Side-chain swaps in a nanobody modelled against an HPr domain-containing protein

Target, an HPr domain-containing protein from Collinsella: MITISHVILSPQGLHARPIAQLCRCALDHASAIAVATRGNEADARDMVALMGLDARAGDELIITVEGPDEEPCAAAVRELCATAL

Starting nanobody, numbered sequentially rather than by an antibody scheme: DVQLVESGGGLVQAGGSLRLSCAASGFTFSRSIMYWGRQAPGKGREWVSGINQDGSSKAYASSVKGRFTISRDNAKNTLYLQMNNLKPEDTALYYCVKFDLDDSGPPYDDDVEEYWGQGTQVTVSS

A model of the two together, with the target as the first chain:
Amino acid sequence: MITISHVILSPQGLHARPIAQLCRCALDHASAIAVATRGNEADARDMVALMGLDARAGDELIITVEGPDEEPCAAAVRELCATAL
Amino acid sequence: DVQLVESGGGLVQAGGSLRLSCAASGFTFSRSIMYWGRQAPGKGREWVSGINQDGSSKAYASSVKGRFTISRDNAKNTLYLQMNNLKPEDTALYYCVKFDLDDSGPPYDDDVEEYWGQGTQVTVSS
Repeated sequence: MITISHVILSPQGLHARPIAQLCRCALDHASAIAVATRGNEADARDMVALMGLDARAGDELIITVEGPDEEPCAAAVRELCATAL
Repeated sequence: DVQLVESGGGLVQAGGSLRLSCAASGFTFSRSIMYWGRQAPGKGREWVSGINQDGSSKAYASSVKGRFTISRDNAKNTLYLQMNNLKPEDTALYYCVKFDLDDSGPPYDDDVEEYWGQGTQVTVSS
């Protein structure tokens, strides 16, 4: 299990584009990706649940990656956080 | 080609109810994730509520949870927002939004299709 902590820098927060990128990353890997903030958690394969986190600039995302390909999956998630969040 | 036409807005007193509709055309409605956004005067756009393709997963912004209900009728290509217990802070232009995962690019490309309607005005008086 790999845990990633990221504070959202994008002024738009966790909006449609990074949500779609997270979901694509989750669908392309065997590992489970869970995204948590402010006491709520969403499976990254569920774009509507990710929207429901209502994460905004300055919120800390705790992202857990667990599975047989968790190393490359977590690397992809880190890159997404650095470029889109 | 994509058209989203919102209706059902109006002037209502605090505590009242409205039901918004969005007529969709120009795409396969049942394959699209849909959501409602809003923009209050002098503020940026805000996400309100989202619903997946068959309506089995729904989500709400914390400011509207328990008061608003999103739904869809895929046979009629229509998205709905039932708004109850309206407050003056709900005053905004409300938008229907089409959101799809586009898989036509390389991995991690953000080719997301997001289309916004013209909006319907909701005004809540105290």

The site centred on two helical stretches of the target, offering a nonpolar patch (A16, A20, M47, V48, M51, G52) bordered by charged residues such as R17, R24, D46 and D54. Binder I33, Y35, W47, A59, F99, L101 and V112 covered the patch, while binder S57 hydrogen-bonded to target D46 and binder D110 formed a salt bridge with target R17. All structures, and all verdicts on binding, were computed rather than measured. Each round modified the current lead, initially the starting nanobody; swaps always refer to binder residues.

Round 1. D102Y and E113N left predicted binding about level, and were not kept. Residue 102 traded a glancing contact with target R24 for one with L27, while 113 stayed unengaged. Binder W47 and S62 gained hydrogen bonds to target D54, but binder V112 lost its packing against target A20.

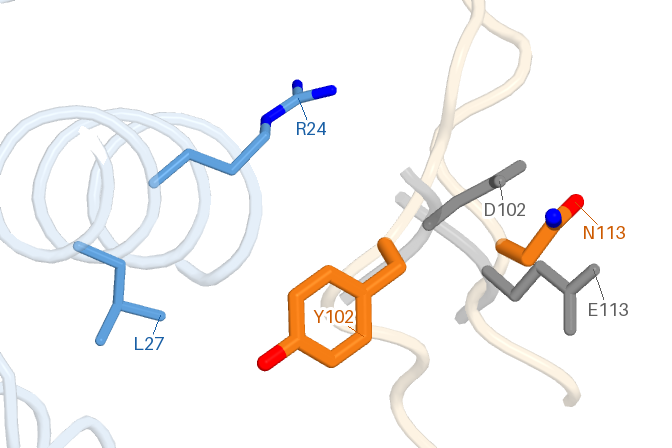
D102Y and E113N are shown with target R24 and L27, with old side chains gray, new ones orange and target residues blue. Each close-up shows one of several predicted models, with close polar atoms joined by dashes; only those that persist from model to model count as bonds in the text.

Round 2. N52I, D103P, D109Y and D110N gave a far poorer predicted binder, with no reliable pose. Of the original residues, only D110 had been firmly engaged. Neutral asparagine cannot keep its salt bridge to target R17, a possible but unisolated cause.

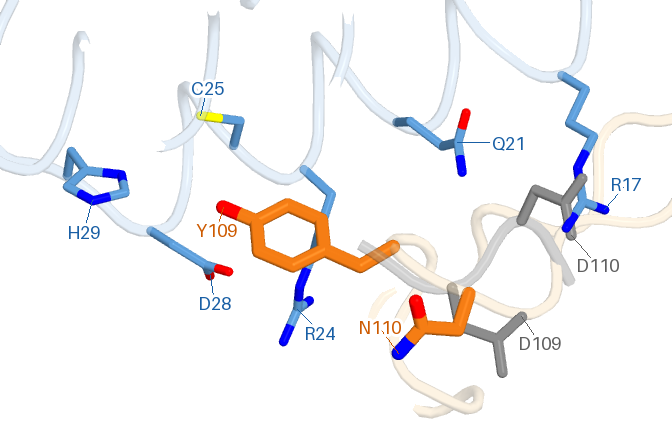
D109Y and D110N are shown with target R17, Q21 and R24.

Round 3. L101A, D103P, Y108R and D109S scored alongside the current lead, which stayed. Alanine gave up most of leucine's packing on target A20 and M47, but P103 settled against target C23, L27 and M47, perhaps compensating. P103 and S109 also made backbone hydrogen bonds to target R24 and R17, respectively.

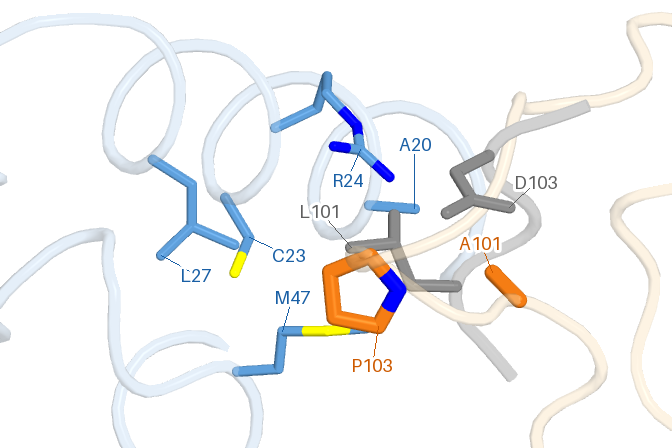
L101A and D103P are shown with target A20, C23, R24, L27 and M47.

Round 4. F99L, Y108E, V112D and E113Y had a roughly neutral predicted effect and were dropped. Residue 99 moved from target A16, A20 and M47 to M51, still a nonpolar partner. D112 lost valine's hold on target R17 and A20, while Y113 took over packing against R17.

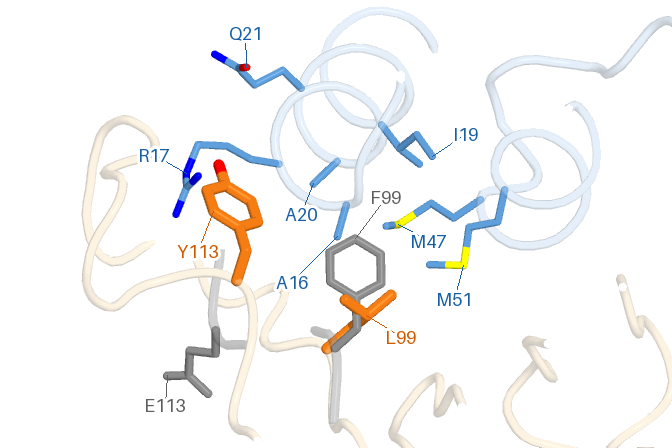
F99L and E113Y are shown with target A16, R17, A20, M47 and M51.

Round 5. With N52Y, F99W and D110E, the modelled interaction weakened. Y52 packed against target V48, and the larger W99 reached target I19 and M51 while leaving A20. E110 kept its charge but made a backbone hydrogen bond to target R17 in place of the salt bridge, a loss that may have outweighed the added packing.

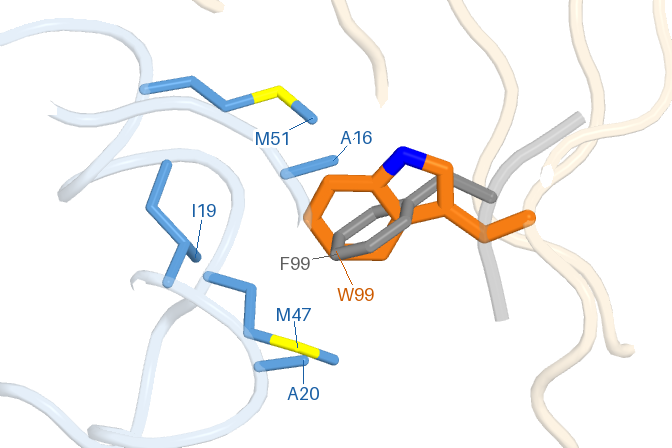
F99W is shown with target A16, I19, A20, M47 and M51.

Round 6. I33F, N52W, L101D and Y108N scored far below the current lead, and the model could not place the binder confidently. I33 had rested on target M47 and V48, and L101 on A20 and M47. Aromatic bulk near V48 or a charge against nonpolar surface could each have been responsible.

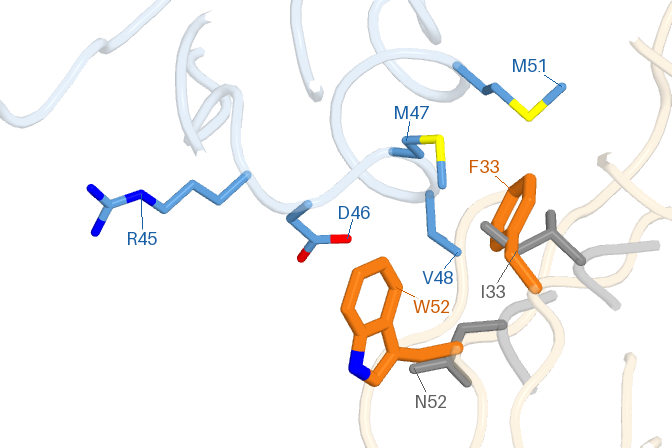
I33F and N52W are shown with target D46, M47 and V48.

Round 7. The predicted effect of A59L, D102E and D110S was strongly negative, leaving no dependable pose. Leucine may have crowded target V48, where alanine had fitted, and serine removed the charge that had paired with target R17.

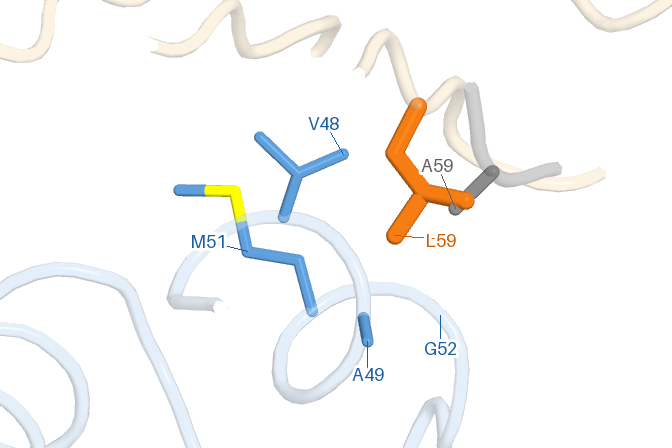
A59L is shown with target V48, A49, M51 and G52.

Round 8. After I51F and E114W, the nanobody was expected to be a weaker binder. Residue 51 only brushed target V48 in either form, and W114 exchanged a faint contact with target A16 for packing on R17. The contacts did not explain the decline, although an acid was lost near that arginine.

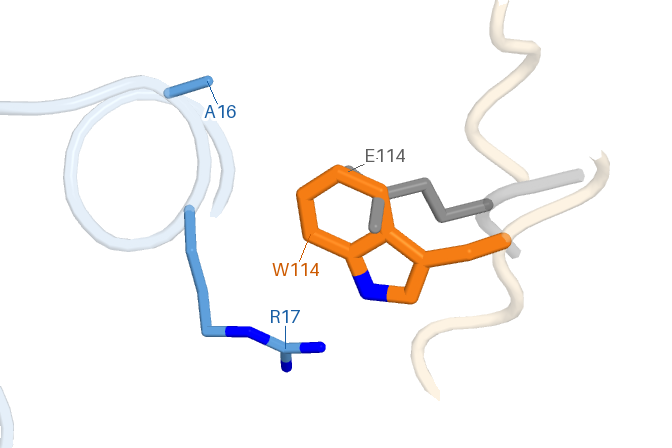
E114W is shown with target A16 and R17, the old binder overlaid on the new pose.

Round 9. I33W with A59L made a much poorer predicted binder, without a trustworthy pose. Both swaps enlarged side chains already touching target V48, suggesting that there was little spare room around it.

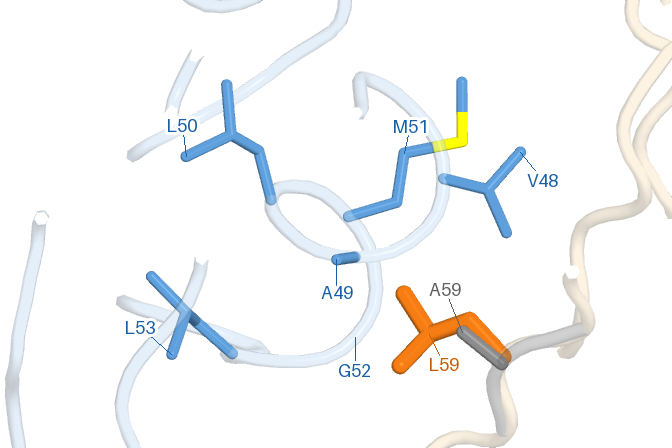
A59L is shown with target V48, M51 and G52, the variant overlaid on the earlier design's pose.

Round 10. Y35W, G50E, A59L and E114L weakened the modelled interaction sharply, and no clear pose emerged. Y35 had packed against target M51, and G50, which has no side chain, had lain beside target V48. Added bulk and charge probably fitted badly here, though no swap was isolated.

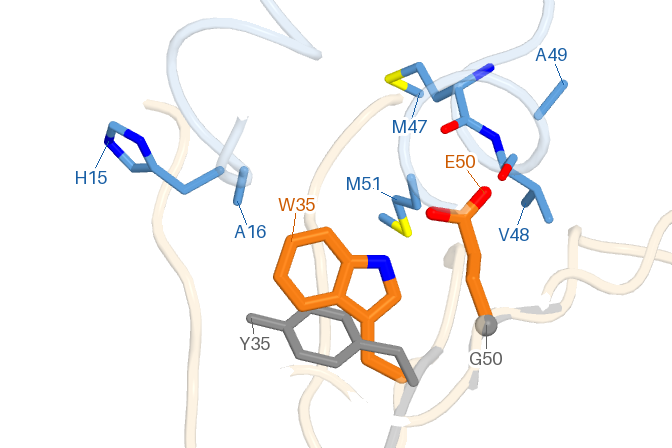
Y35W and G50E are shown with target M47, V48 and M51, the variant overlaid on the earlier design's pose.

Round 11. I33V, F99L and E113N scored above the starting design and became the current lead. The smaller V33 kept target M47 but released V48, L99 packed against target A16, M47 and M51, and N113 made no lasting contact. Binder W47 gained packing and a hydrogen bond with target D54. Slimmer side chains may have let the surfaces settle together, though F99L, E113N and the D54 contacts had all appeared in neutral rounds.

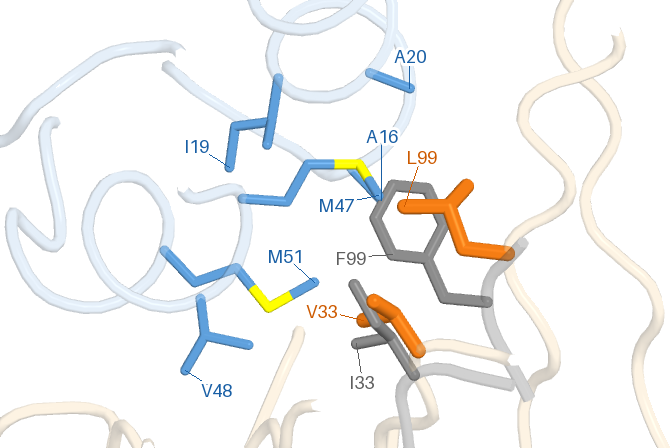
F99L and I33V are shown with target A16, M47, V48 and M51.

Round 12. K58I and D102Y strengthened the modelled interaction, and both were carried forward. I58 grazed target V48 as lysine had, and Y102 had no stable target contact. Any benefit was therefore probably indirect: binder S57 regained its hydrogen bond to target D46, and binder N113 packed against target A20.

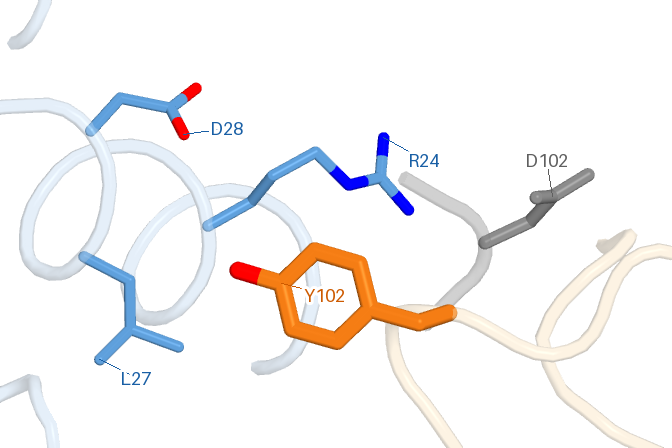
D102Y is shown with target R24, L27 and D28.

Round 13. With I51L, S57Y, I58V and L101K, the design was expected to be a far weaker binder, and its placement was uncertain. L101 had been lying against target A20, C23, R24 and M47, where lysine would bring a positive charge beside an arginine. Tyrosine was also probably too long to reproduce serine's hydrogen bond to target D46.

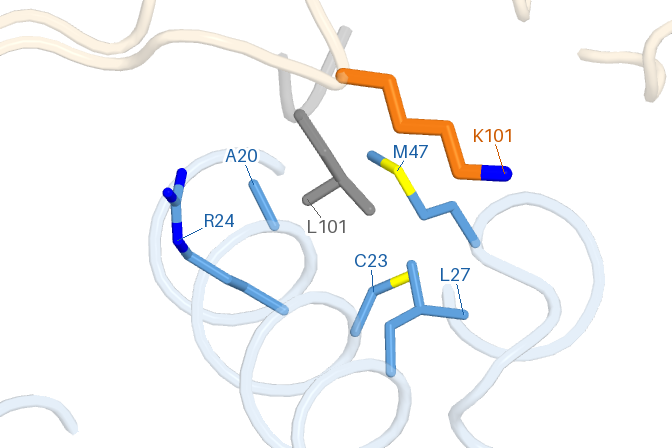
L101K is shown with target A20, C23, R24 and M47.

Round 14. Y35W, S57M, L99F and N113E had a large negative predicted effect. The pose shifted, with W35 spreading across target A16, M47 and M51, and F99 leaving M47 for R17 and A20. M57 could not hydrogen-bond to target D46, E113 left target A20, and binder W47 lost target G52 and D54. The bigger rings may have displaced the binder from its polar anchors.

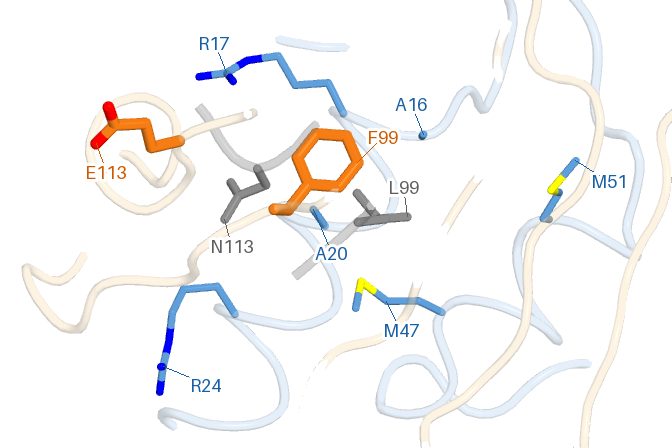
L99F and N113E are shown with target A16, R17, A20 and M47.

Round 15. S57I, D111E, N113A and E114Y scored well below the current lead. I57 still packed against target V48 but lacked a hydroxyl for D46, a plausible cost. A113 lost target A20, Y114 moved from target A16 to R17, and binder L99 and L101 lost packing on target A16 and R24, respectively.

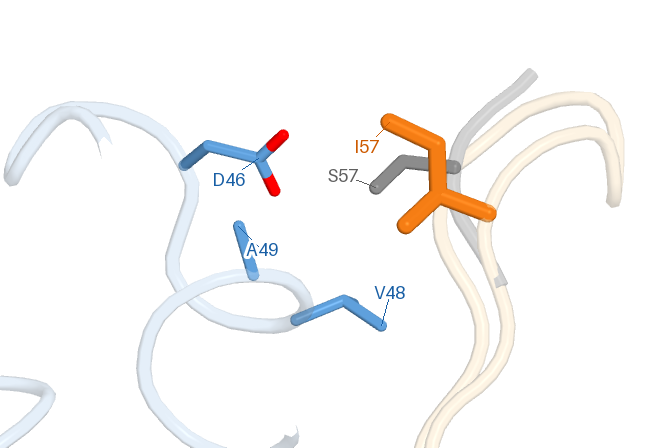
S57I is shown with target D46, V48 and A49.

Round 16. The modelled interaction became far weaker with Y35L, G50F, A59E and L99V, and no convincing pose remained. Shortening residues 35 and 99 may have left gaps over target M51, A16 and M47, while enlarging 50 and 59 may have crowded target V48.

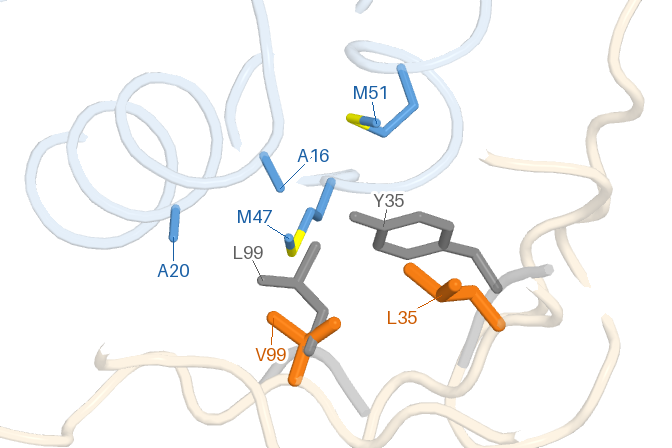
L99V and Y35L are shown with target A16, M47 and M51.

Round 17. Q53E, D103P, G105S and E114T produced a better predicted binder, and all were kept. E53 and S105 stayed off the target, P103 just reached target R24, and T114 loosened its position's contact with target A16. These contacts did not account for the gain; adding proline and removing glycine may have stiffened the CDR3 loop in a useful shape.

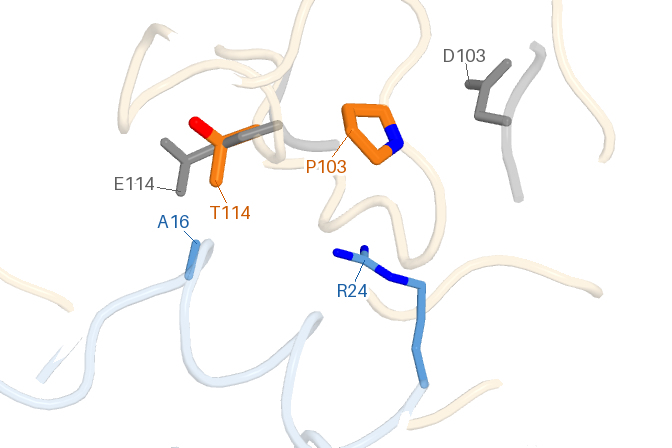
D103P and E114T are shown with target A16 and R24, the old binder overlaid on the new pose.

The round 17 design was the best overall, combining the swaps of rounds 11, 12 and 17. It was a far better predicted binder than the start, with a confidently modelled interface.

Final nanobody: DVQLVESGGGLVQAGGSLRLSCAASGFTFSRSVMYWGRQAPGKGREWVSGINEDGSSIAYASSVKGRFTISRDNAKNTLYLQMNNLKPEDTALYYCVKLDLYPSSPPYDDDVNTYWGQGTQVTVSS

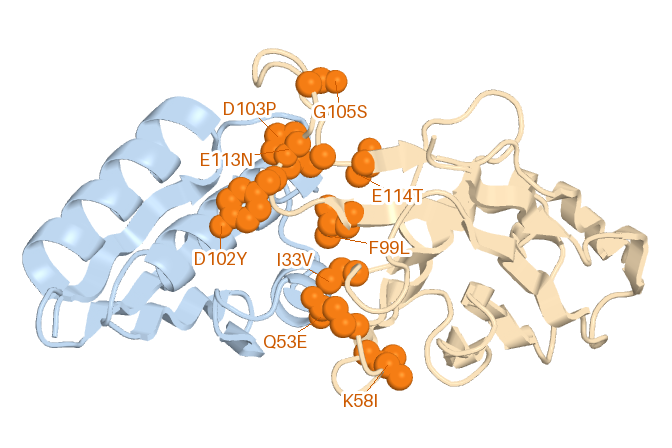
The final complex is shown with the target pale blue, the binder pale orange and side chains differing from the start as orange spheres.

For this target, the predictions favored closely fitted hydrophobic side chains at the centre: binder V33 on target M47, Y35 on M51, L99 on A16 and M47, and L101 across A20, C23, R24 and M47. They favored small binder residues around target V48, namely G50, S57 and A59. At the rim, binder S57 hydrogen-bonded to target D46, and binder W47 to target D54 while covering M51 and G52. Binder Y102 lay against target R24, and binder N113 and the P107 backbone engaged target R17. Binder D110 ended up against target H15, so its original salt bridge was apparently not essential, although every variant replacing D110 scored lower.

The predictions disfavored aromatics at binder positions 33 and 114, replacement of Y35, larger residues at 50, 57 and 59, and charge at 101. Because swaps always came in groups, these were patterns rather than isolated effects, but together they favored a snug nonpolar centre with its bordering hydrogen bonds intact over extra bulk.